# Side-chain substitutions in a nanobody against an archaeal DUF2096 protein

A largely helical surface that mixes charged, polar and nonpolar side chains poses a problem of chemical matching: a binder has to displace water from it and compensate for the interactions that the water provided. The target here, a DUF2096 domain-containing protein from Archaea, presents such a surface to a nanobody (VHH).

Target sequence: MSSYENVWRALAELITEFRRRNLGIPPQVMDDLRSAKTLIEVLKLDPSVVETTERIEGYLRNVESYLLPVVQNEFEPSAAEEWMRRVEEAWRVLPRAREAPIRFVPGLPRGQHWVRIRVEELLNVDEVGEMAEEEGVSWRIEEDGYVLVYGEGTKVKSLIKRIAKKLRNEGEAV

Starting nanobody: QVQLQESGGGLVQAGGSLRLSCAASGSISSINAMGWYRQAPGKQREFVAISNNTFEFYAGSVKGRFTISRDNAKNTVYLQMNSLEPEDTAVYYCNVLISYTLYWGQGTQVTVSA

Modelled complex:
Amino acid sequence: MSSYENVWRALAELITEFRRRNLGIPPQVMDDLRSAKTLIEVLKLDPSVVETTERIEGYLRNVESYLLPVVQNEFEPSAAEEWMRRVEEAWRVLPRAREAPIRFVPGLPRGQHWVRIRVEELLNVDEVGEMAEEEGVSWRIEEDGYVLVYGEGTKVKSLIKRIAKKLRNEGEAV
Amino acid sequence: QVQLQESGGGLVQAGGSLRLSCAASGSISSINAMGWYRQAPGKQREFVAISNNTFEFYAGSVKGRFTISRDNAKNTVYLQMNSLEPEDTAVYYCNVLISYTLYWGQGTQVTVSA
């Protein structure tokens, strides 16, 4: 999970270097980088969603597919080698065999969707509760300090995307 | 080990067309992107086009005249070059990104006579 953040950060830093060098970056590359960040934040909130990891990798690979050939072509050889190594190393440390914990939440009405959220410094329980109420989603604080959100599937998914975007925006734009 | 072989270069008159091919062979897992660069005599190698799983992107100087396409079953990328100009004269190199490794071909010469 945090390893995808390492790949994202390496690519974002490379994009900053592109800007410093006045090298152009297609809008599609920036869109994919943003999409990857949003999904990385979703994965932090619910690590059990395997489809999210495949999509994250796809977006990061698309960004990489433009940046790395340009690095090799435009950068001094030693700088290009170092950037290529940094990107390769970020991928290599990714924990790929790790499974998300399987959780059962007793006491929920049948057919409801649910997600457990770890509250961070930038998003507190009151903020999660307010957003949940605005989306029409039920919520409670669990004994282990997580916030459980539950309700109609599309509303829960909408809430999670809204939370992830808030965390992404507070974590700085590239 | 991955090998790239470009083909389809040659001599053509201005206004003509050529189609370049580049086939990837060897130990190939999953190709993330394939692309084309070119190098004219006395100049730096420059970007021409890229195709990944989501989009195609072209250098401004070739946009509208060149079309990149892929045959994923054959691990092959193509560059259809129309309305060729003498300024398109260069050695054209393909590249492929597999996982985090970038591979380059040997190049194929394209010469456009006035």

All structures and outcomes below are computational predictions, and none has been tested in the laboratory. Residues are numbered sequentially along each chain, not by an antibody scheme. Every substitution is in the nanobody, and each mutant is made from, and compared with, the best design so far.

## 1. F55->Y

F55->Y, in CDR2, is predicted to improve binding greatly. The starting nanobody cannot be placed reliably on the target, whereas the mutant adopts a defined pose in which Y55 rests against target Q28, D32 and N62 and forms a hydrogen bond with D32. Tyrosine differs from phenylalanine only by a hydroxyl, so donating a hydrogen bond to the carboxylate probably helps anchor the loop. The substitution is carried forward.

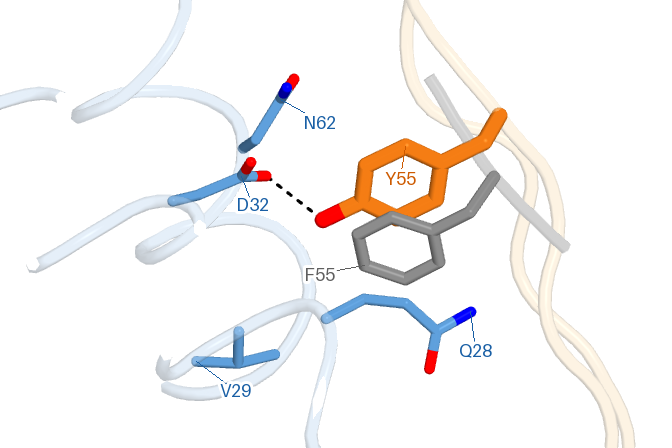
F55->Y, with the old side chain in gray, the new one in orange, and target Q28, V29, D32 and N62 in blue. Dashes in these pictures mark polar contacts in a single prediction; the text goes by what most predictions agree on, which may be fewer bonds.

## 2. L102->F

The predicted effect of L102->F, in CDR3, is negative. Leucine lies against target P69 and Q72, and phenylalanine keeps these contacts while reaching target L68 and M84. Nearby, the binder's Y100 gains hydrogen bonds to target R61 and W91 and contact with E64. These additions do not explain the decline, and leucine stays.

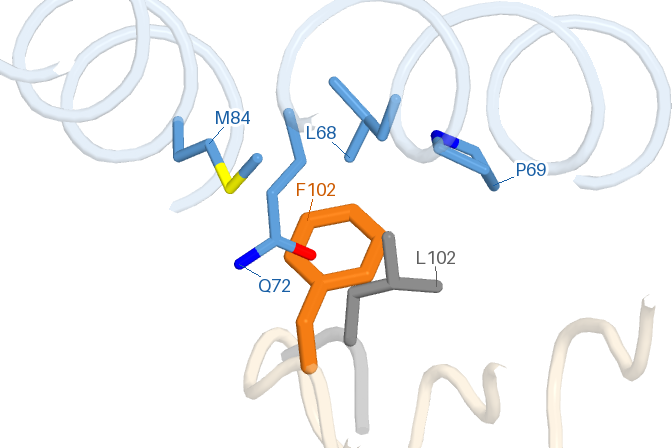
L102->F beside target L68, P69, Q72 and M84.

## 3. L102->R

At the same CDR3 position, L102->R is predicted to weaken binding severely. Where leucine sits on target P69 and Q72, no contacts can be assigned to arginine, because the mutant has no dependable pose. A long, charged side chain is plausibly costly to bury beside a proline ring. The mutant is dropped.

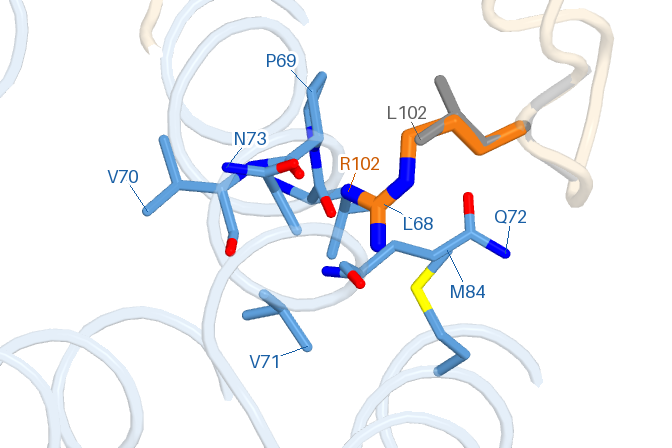
The L102->R mutant laid onto the earlier design's pose, with target residues including L68, P69, Q72 and M84.

## 4. T54->V

T54->V, in CDR2, is computed to be highly unfavorable. Threonine forms a hydrogen bond with target N62, while valine, similar in shape but with a methyl in place of the hydroxyl, only grazes it. Elsewhere, the binder's R45 trades its hydrogen bond to target N73 for simple packing, and its W104 loses the bond to target Q72. New hydrogen bonds from binder Y37 to the target's V70 backbone and from binder Y100 to target R61 do not compensate. The hydroxyl appears to matter, and T54 is retained.

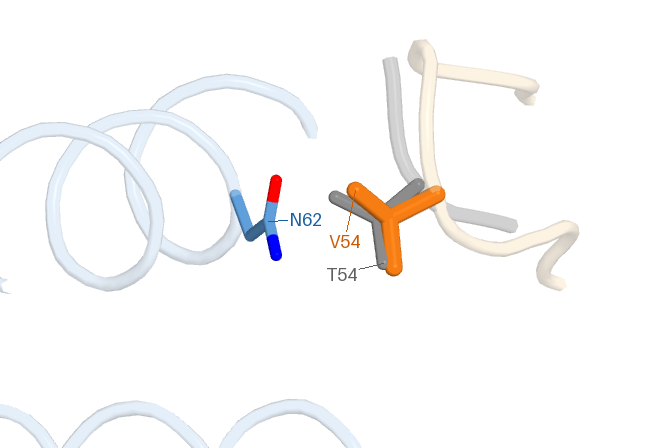
T54->V next to target N62.

## 5. A33->S + Y100->F

Together, A33->S in CDR1 and Y100->F in CDR3 are predicted to strengthen binding. Serine lies against target S65, as alanine does. At position 100, tyrosine contacts target E88, whereas phenylalanine also meets target V87 and W91. A ring without a hydroxyl may settle more readily against these nonpolar side chains, but the gain cannot be assigned to either substitution alone. Both are carried forward.

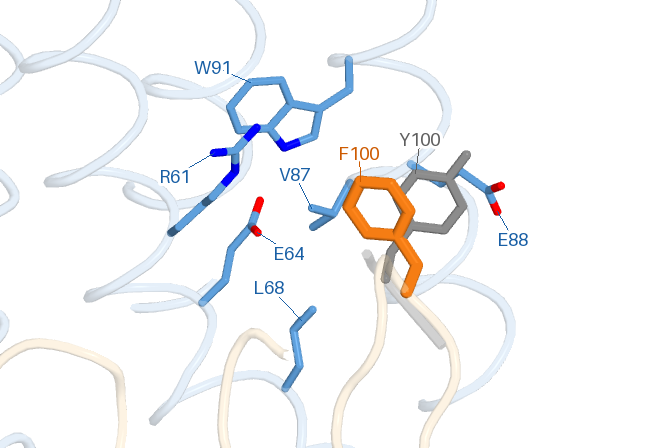
Y100->F among target R61, E64, L68, V87, E88 and W91.

## 6. N52->K + F57->M

The CDR2 pair N52->K + F57->M is predicted to diminish binding sharply. In the best design so far, N52 touches and hydrogen-bonds to target S65, and F57 covers target P26, Q28, V29 and Y66. The mutant's placement is too uncertain to describe. Replacing a short amide with a long cation could disrupt the polar contact, and replacing a flat ring with a flexible chain could loosen the packing. Their effects cannot be separated, and neither is kept.

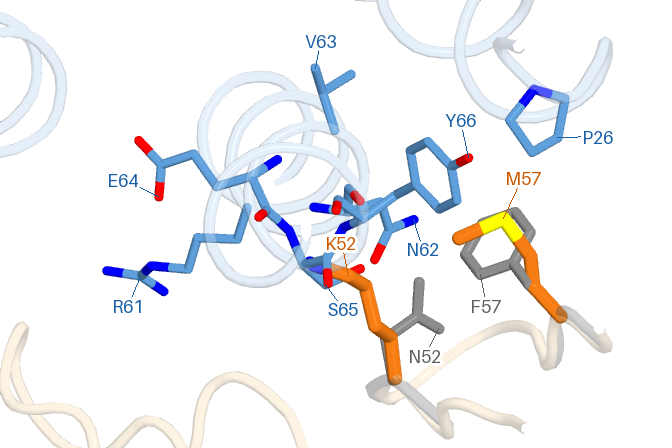
The N52->K + F57->M mutant laid onto the earlier design's pose, with target residues including P26, N62, S65 and Y66.

## 7. S33->R

For S33->R, in CDR1, the predicted effect is strongly negative. Serine fits against target S65. With arginine, the nanobody takes a different pose, in which the new side chain forms salt bridges with target E64 and E88 but also approaches the positively charged target R61. Repulsion and the loss of the earlier arrangement probably outweigh the salt bridges. Serine remains.

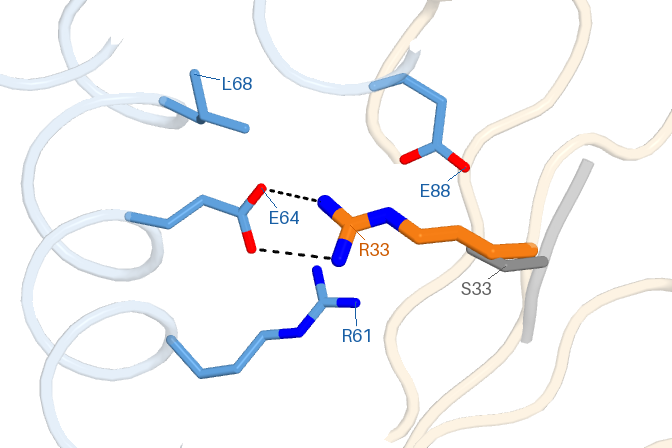
S33->R with the old binder laid onto the new pose, showing target R61, E64, L68 and E88.

## 8. N95->T

N95->T, in CDR3, leaves predicted binding about the same. Asparagine only brushes target P69, and threonine makes no consistent contact with the target. The hydrogen bond between binder W104 and target Q72 disappears without evident cost. Position 95 seems peripheral to the interface, and with nothing gained, N95 stays.

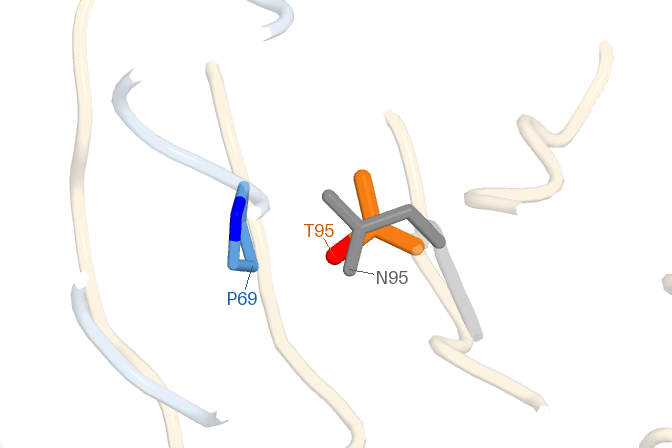
N95->T near target P69.

## 9. T54->L

Back in CDR2, T54->L is predicted to impair binding. Leucine is long enough to lie against target N62, but it cannot replace threonine's hydrogen bond to that residue. Valine and leucine both lack the hydroxyl and both fare worse, which suggests that this target asparagine favors a polar partner at position 54. Threonine is kept.

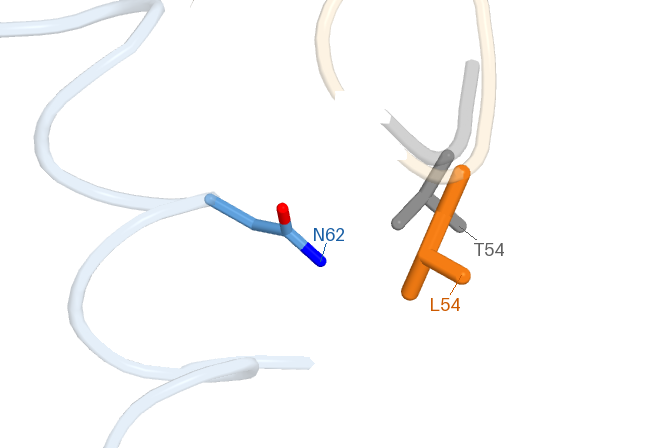
T54->L next to target N62.

## 10. Y55->K

The CDR2 substitution Y55->K is computed to be unfavorable. Lysine contacts target D32 and forms a salt bridge with it, but gives up tyrosine's packing against target Q28 and N62. Added contacts between binder I50 and target Y66, and between binder F100 and target L68, do not make up the difference. Pairing with the carboxylate is apparently only part of this position's role, with the ring supplying the rest. Lysine is not adopted.

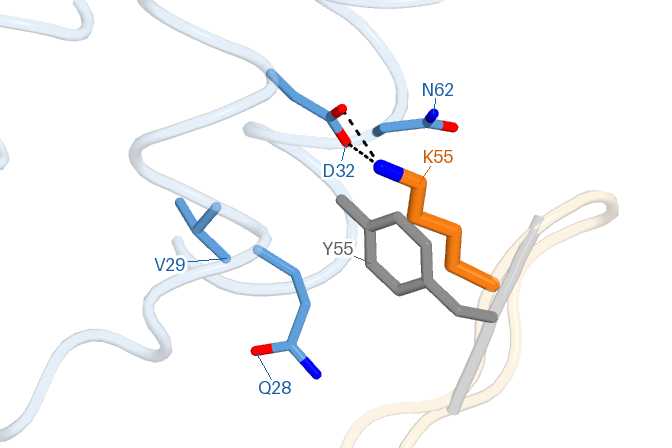
Y55->K with target Q28, V29, D32 and N62.

## 11. L102->F

Made now in a design carrying S33 and F100, L102->F is predicted to weaken binding greatly. The CDR3 ring again adds target L68 and M84 to leucine's contacts with P69 and Q72. Binder Y37 gains a hydrogen bond to the target's P69 backbone, and binder F100 reaches target E64. The contacts alone do not account for the loss, although a decline in both backgrounds suggests that the ring is too bulky for a good fit. The mutant is set aside.

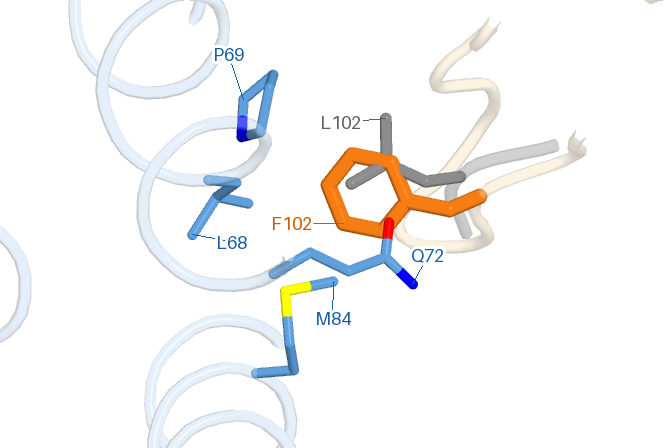
L102->F with target L68, P69, Q72 and M84.

## 12. L102->V

L102->V is predicted to boost binding. Valine preserves leucine's contacts with target P69 and Q72 using a shorter side chain, and binder I50 gains contact with target Y66. A compact nonpolar residue here may let CDR3 and the rest of the nanobody seat more comfortably on the helix, a reading consistent with the phenylalanine and arginine mutants. V102 joins the best design so far.

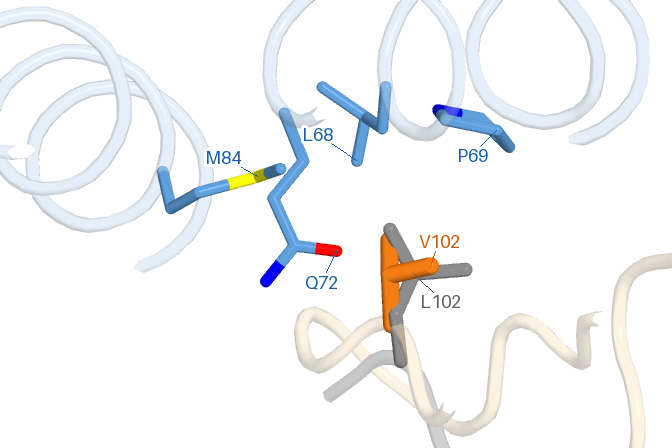
L102->V beside target L68, P69, Q72 and M84.

## 13. F100->L

The predicted effect of F100->L, in CDR3, is roughly neutral. Leucine meets target V87, E88 and W91, just as phenylalanine does. Binder V102 picks up target L68, while binder I50 loses target Y66. This patch seems to accept a sizeable nonpolar side chain whether or not it is aromatic. F100 remains in place.

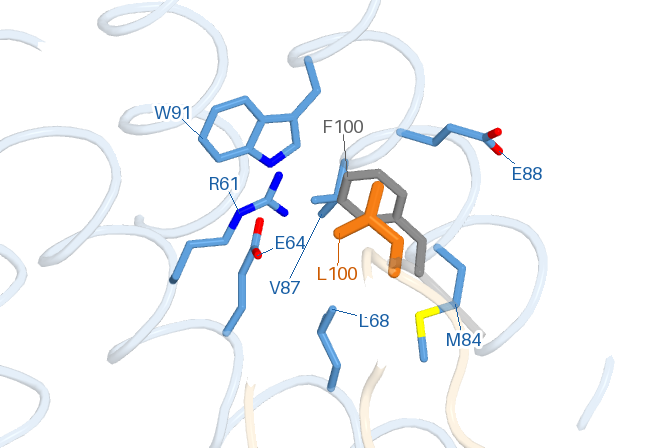
F100->L among target residues including V87, E88 and W91.

## 14. L97->I

L97->I, also in CDR3, is predicted to impair binding severely. Leucine rests on target L68, whereas isoleucine lies against target S65 and P69. The surrounding contacts shift too: binder Y37 and W104 meet target P69, binder V102 meets target L68, and binder F100 loses target V87. Since the two side chains are isomers, shape is the likely cause, with a branch closer to the backbone changing how the loop sits on the helix. Leucine is retained.

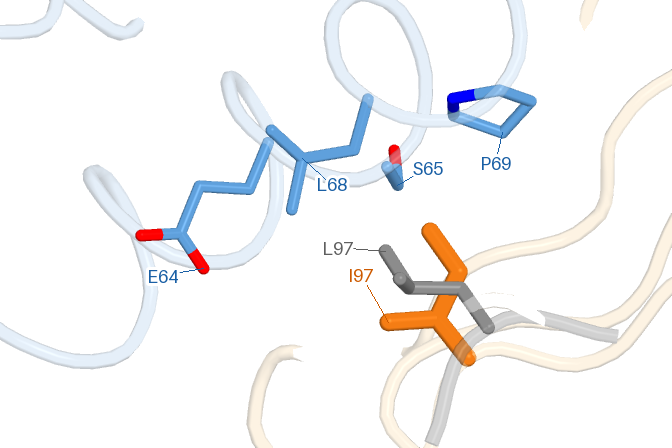
L97->I with target E64, S65, L68 and P69.

## 15. Y55->H

With Y55->H in CDR2, predicted binding is essentially unchanged. Histidine keeps the hydrogen bond to target D32 and the contact with target Q28, though it lacks tyrosine's packing against D32 and N62. A smaller ring appears sufficient as long as it can donate a hydrogen bond. It offers no advantage, so tyrosine stays.

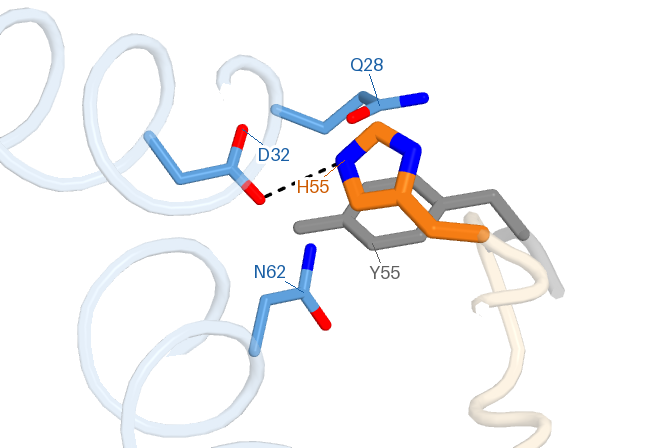
Y55->H beside target Q28, D32 and N62.

## 16. S33->Q

S33->Q, in CDR1, is computed to be about neutral. Glutamine maintains serine's contact with target S65 and extends to target P69. The position seems able to accommodate a longer side chain that is flexible and uncharged, but the extra reach brings no clear benefit. Serine is kept.

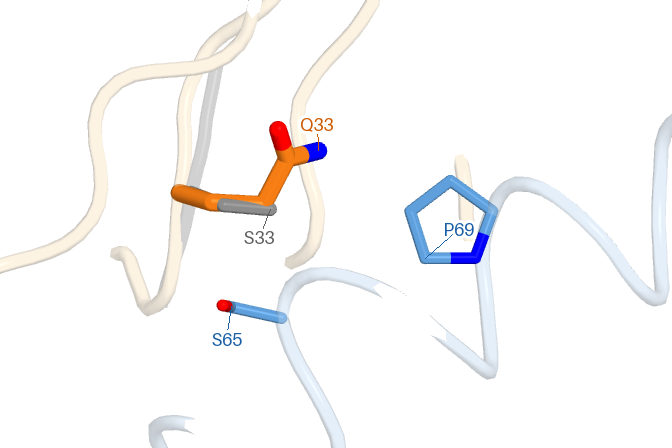
S33->Q near target S65 and P69.

## 17. S33->F

At the same position, S33->F is predicted to diminish binding greatly. Like glutamine, phenylalanine touches target P69 as well as S65, but here binder I50 parts from target Y66 and binder V102 from target P69. The rigid ring may act as a wedge, holding neighboring residues off the helix where a flexible chain could bend aside. The substitution is discarded.

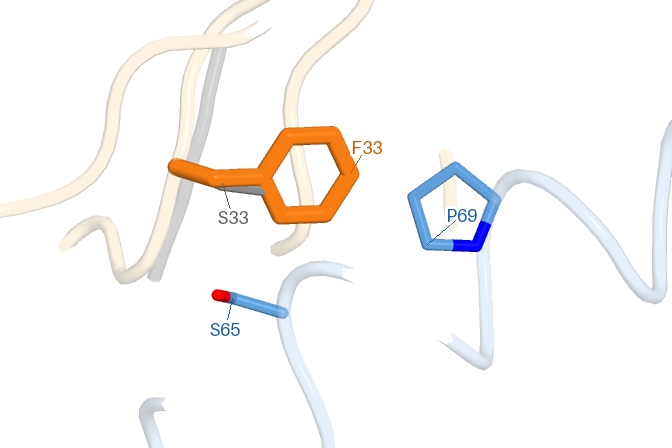
S33->F near target S65 and P69.

## 18. Y55->W

For Y55->W, in CDR2, the predicted effect is positive. Tryptophan preserves the hydrogen bond to target D32, for which its indole NH is a suitable donor. It still lies against target Q28 and N62, and its packing shifts from target D32 to V29. Meanwhile binder F57 gives up target Q28 and V29, and binder I50 loses target Y66. The larger ring appears to take over part of the surface that F57 covered while keeping the polar anchor. W55 is carried forward.

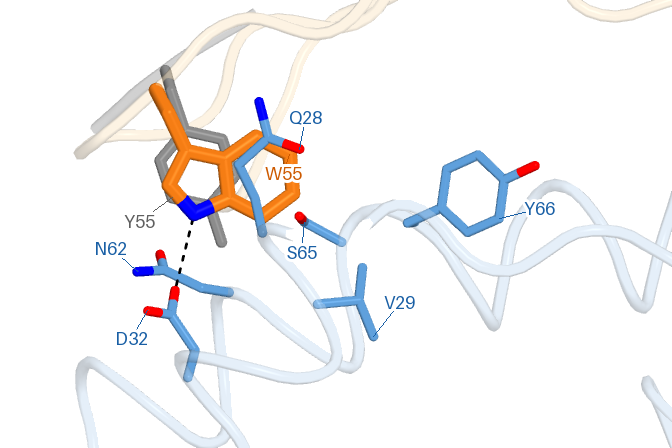
Y55->W with target Q28, V29, D32, N62, S65 and Y66.

## The final design

The best design overall is mutant 18, which differs from the start by A33->S + F55->W + Y100->F + L102->V. It is predicted to bind far better than the starting nanobody, and its interface is modelled with confidence.

Final sequence: QVQLQESGGGLVQAGGSLRLSCAASGSISSINSMGWYRQAPGKQREFVAISNNTWEFYAGSVKGRFTISRDNAKNTVYLQMNSLEPEDTAVYYCNVLISFTVYWGQGTQVTVSA

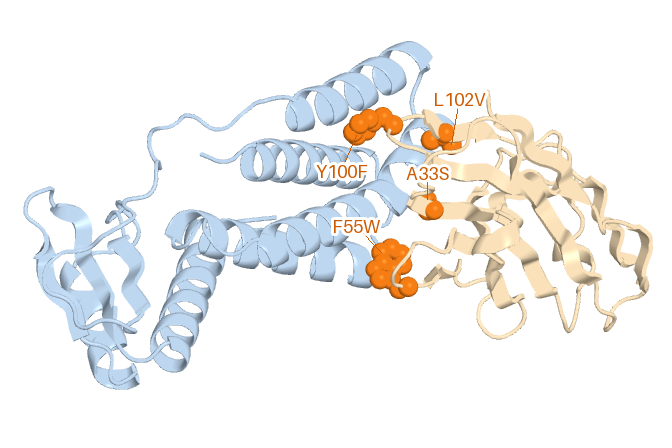
The whole final complex, with the target in pale blue, the binder in pale orange, and side chains that differ from the start as orange spheres.

## What this target wants from a binder

In CDR2, the predictions favor a ring at position 55 that can donate a hydrogen bond to target D32. Tryptophan does best, tyrosine and histidine also serve, and phenylalanine and lysine each supply only part of that chemistry. Position 54 favors threonine, with its hydrogen bond to target N62, over nonpolar replacements. Binder N52, bonded to target S65, and binder F57, against target P26 and Y66, are best preserved, although the evidence covers them only as a pair.

In CDR3, the predictions favor nonpolar side chains of particular shapes: leucine at 97 against target L68, phenylalanine or leucine at 100 against target V87, E88 and W91, and a compact valine at 102 against target P69 and Q72. In CDR1, position 33 suits a small or flexible uncharged residue facing target S65. The nanobody's framework also takes part through Y37, R45, F47 and W104, whose preferences are untested.

The predictions argue against arginine or phenylalanine at positions 33 and 102, isoleucine at 97, and loss of the hydroxyl at 54. On this surface, added contacts and salt bridges do not in themselves improve predicted binding, and the favored side chains are those that match the local shape and hydrogen-bonding partners.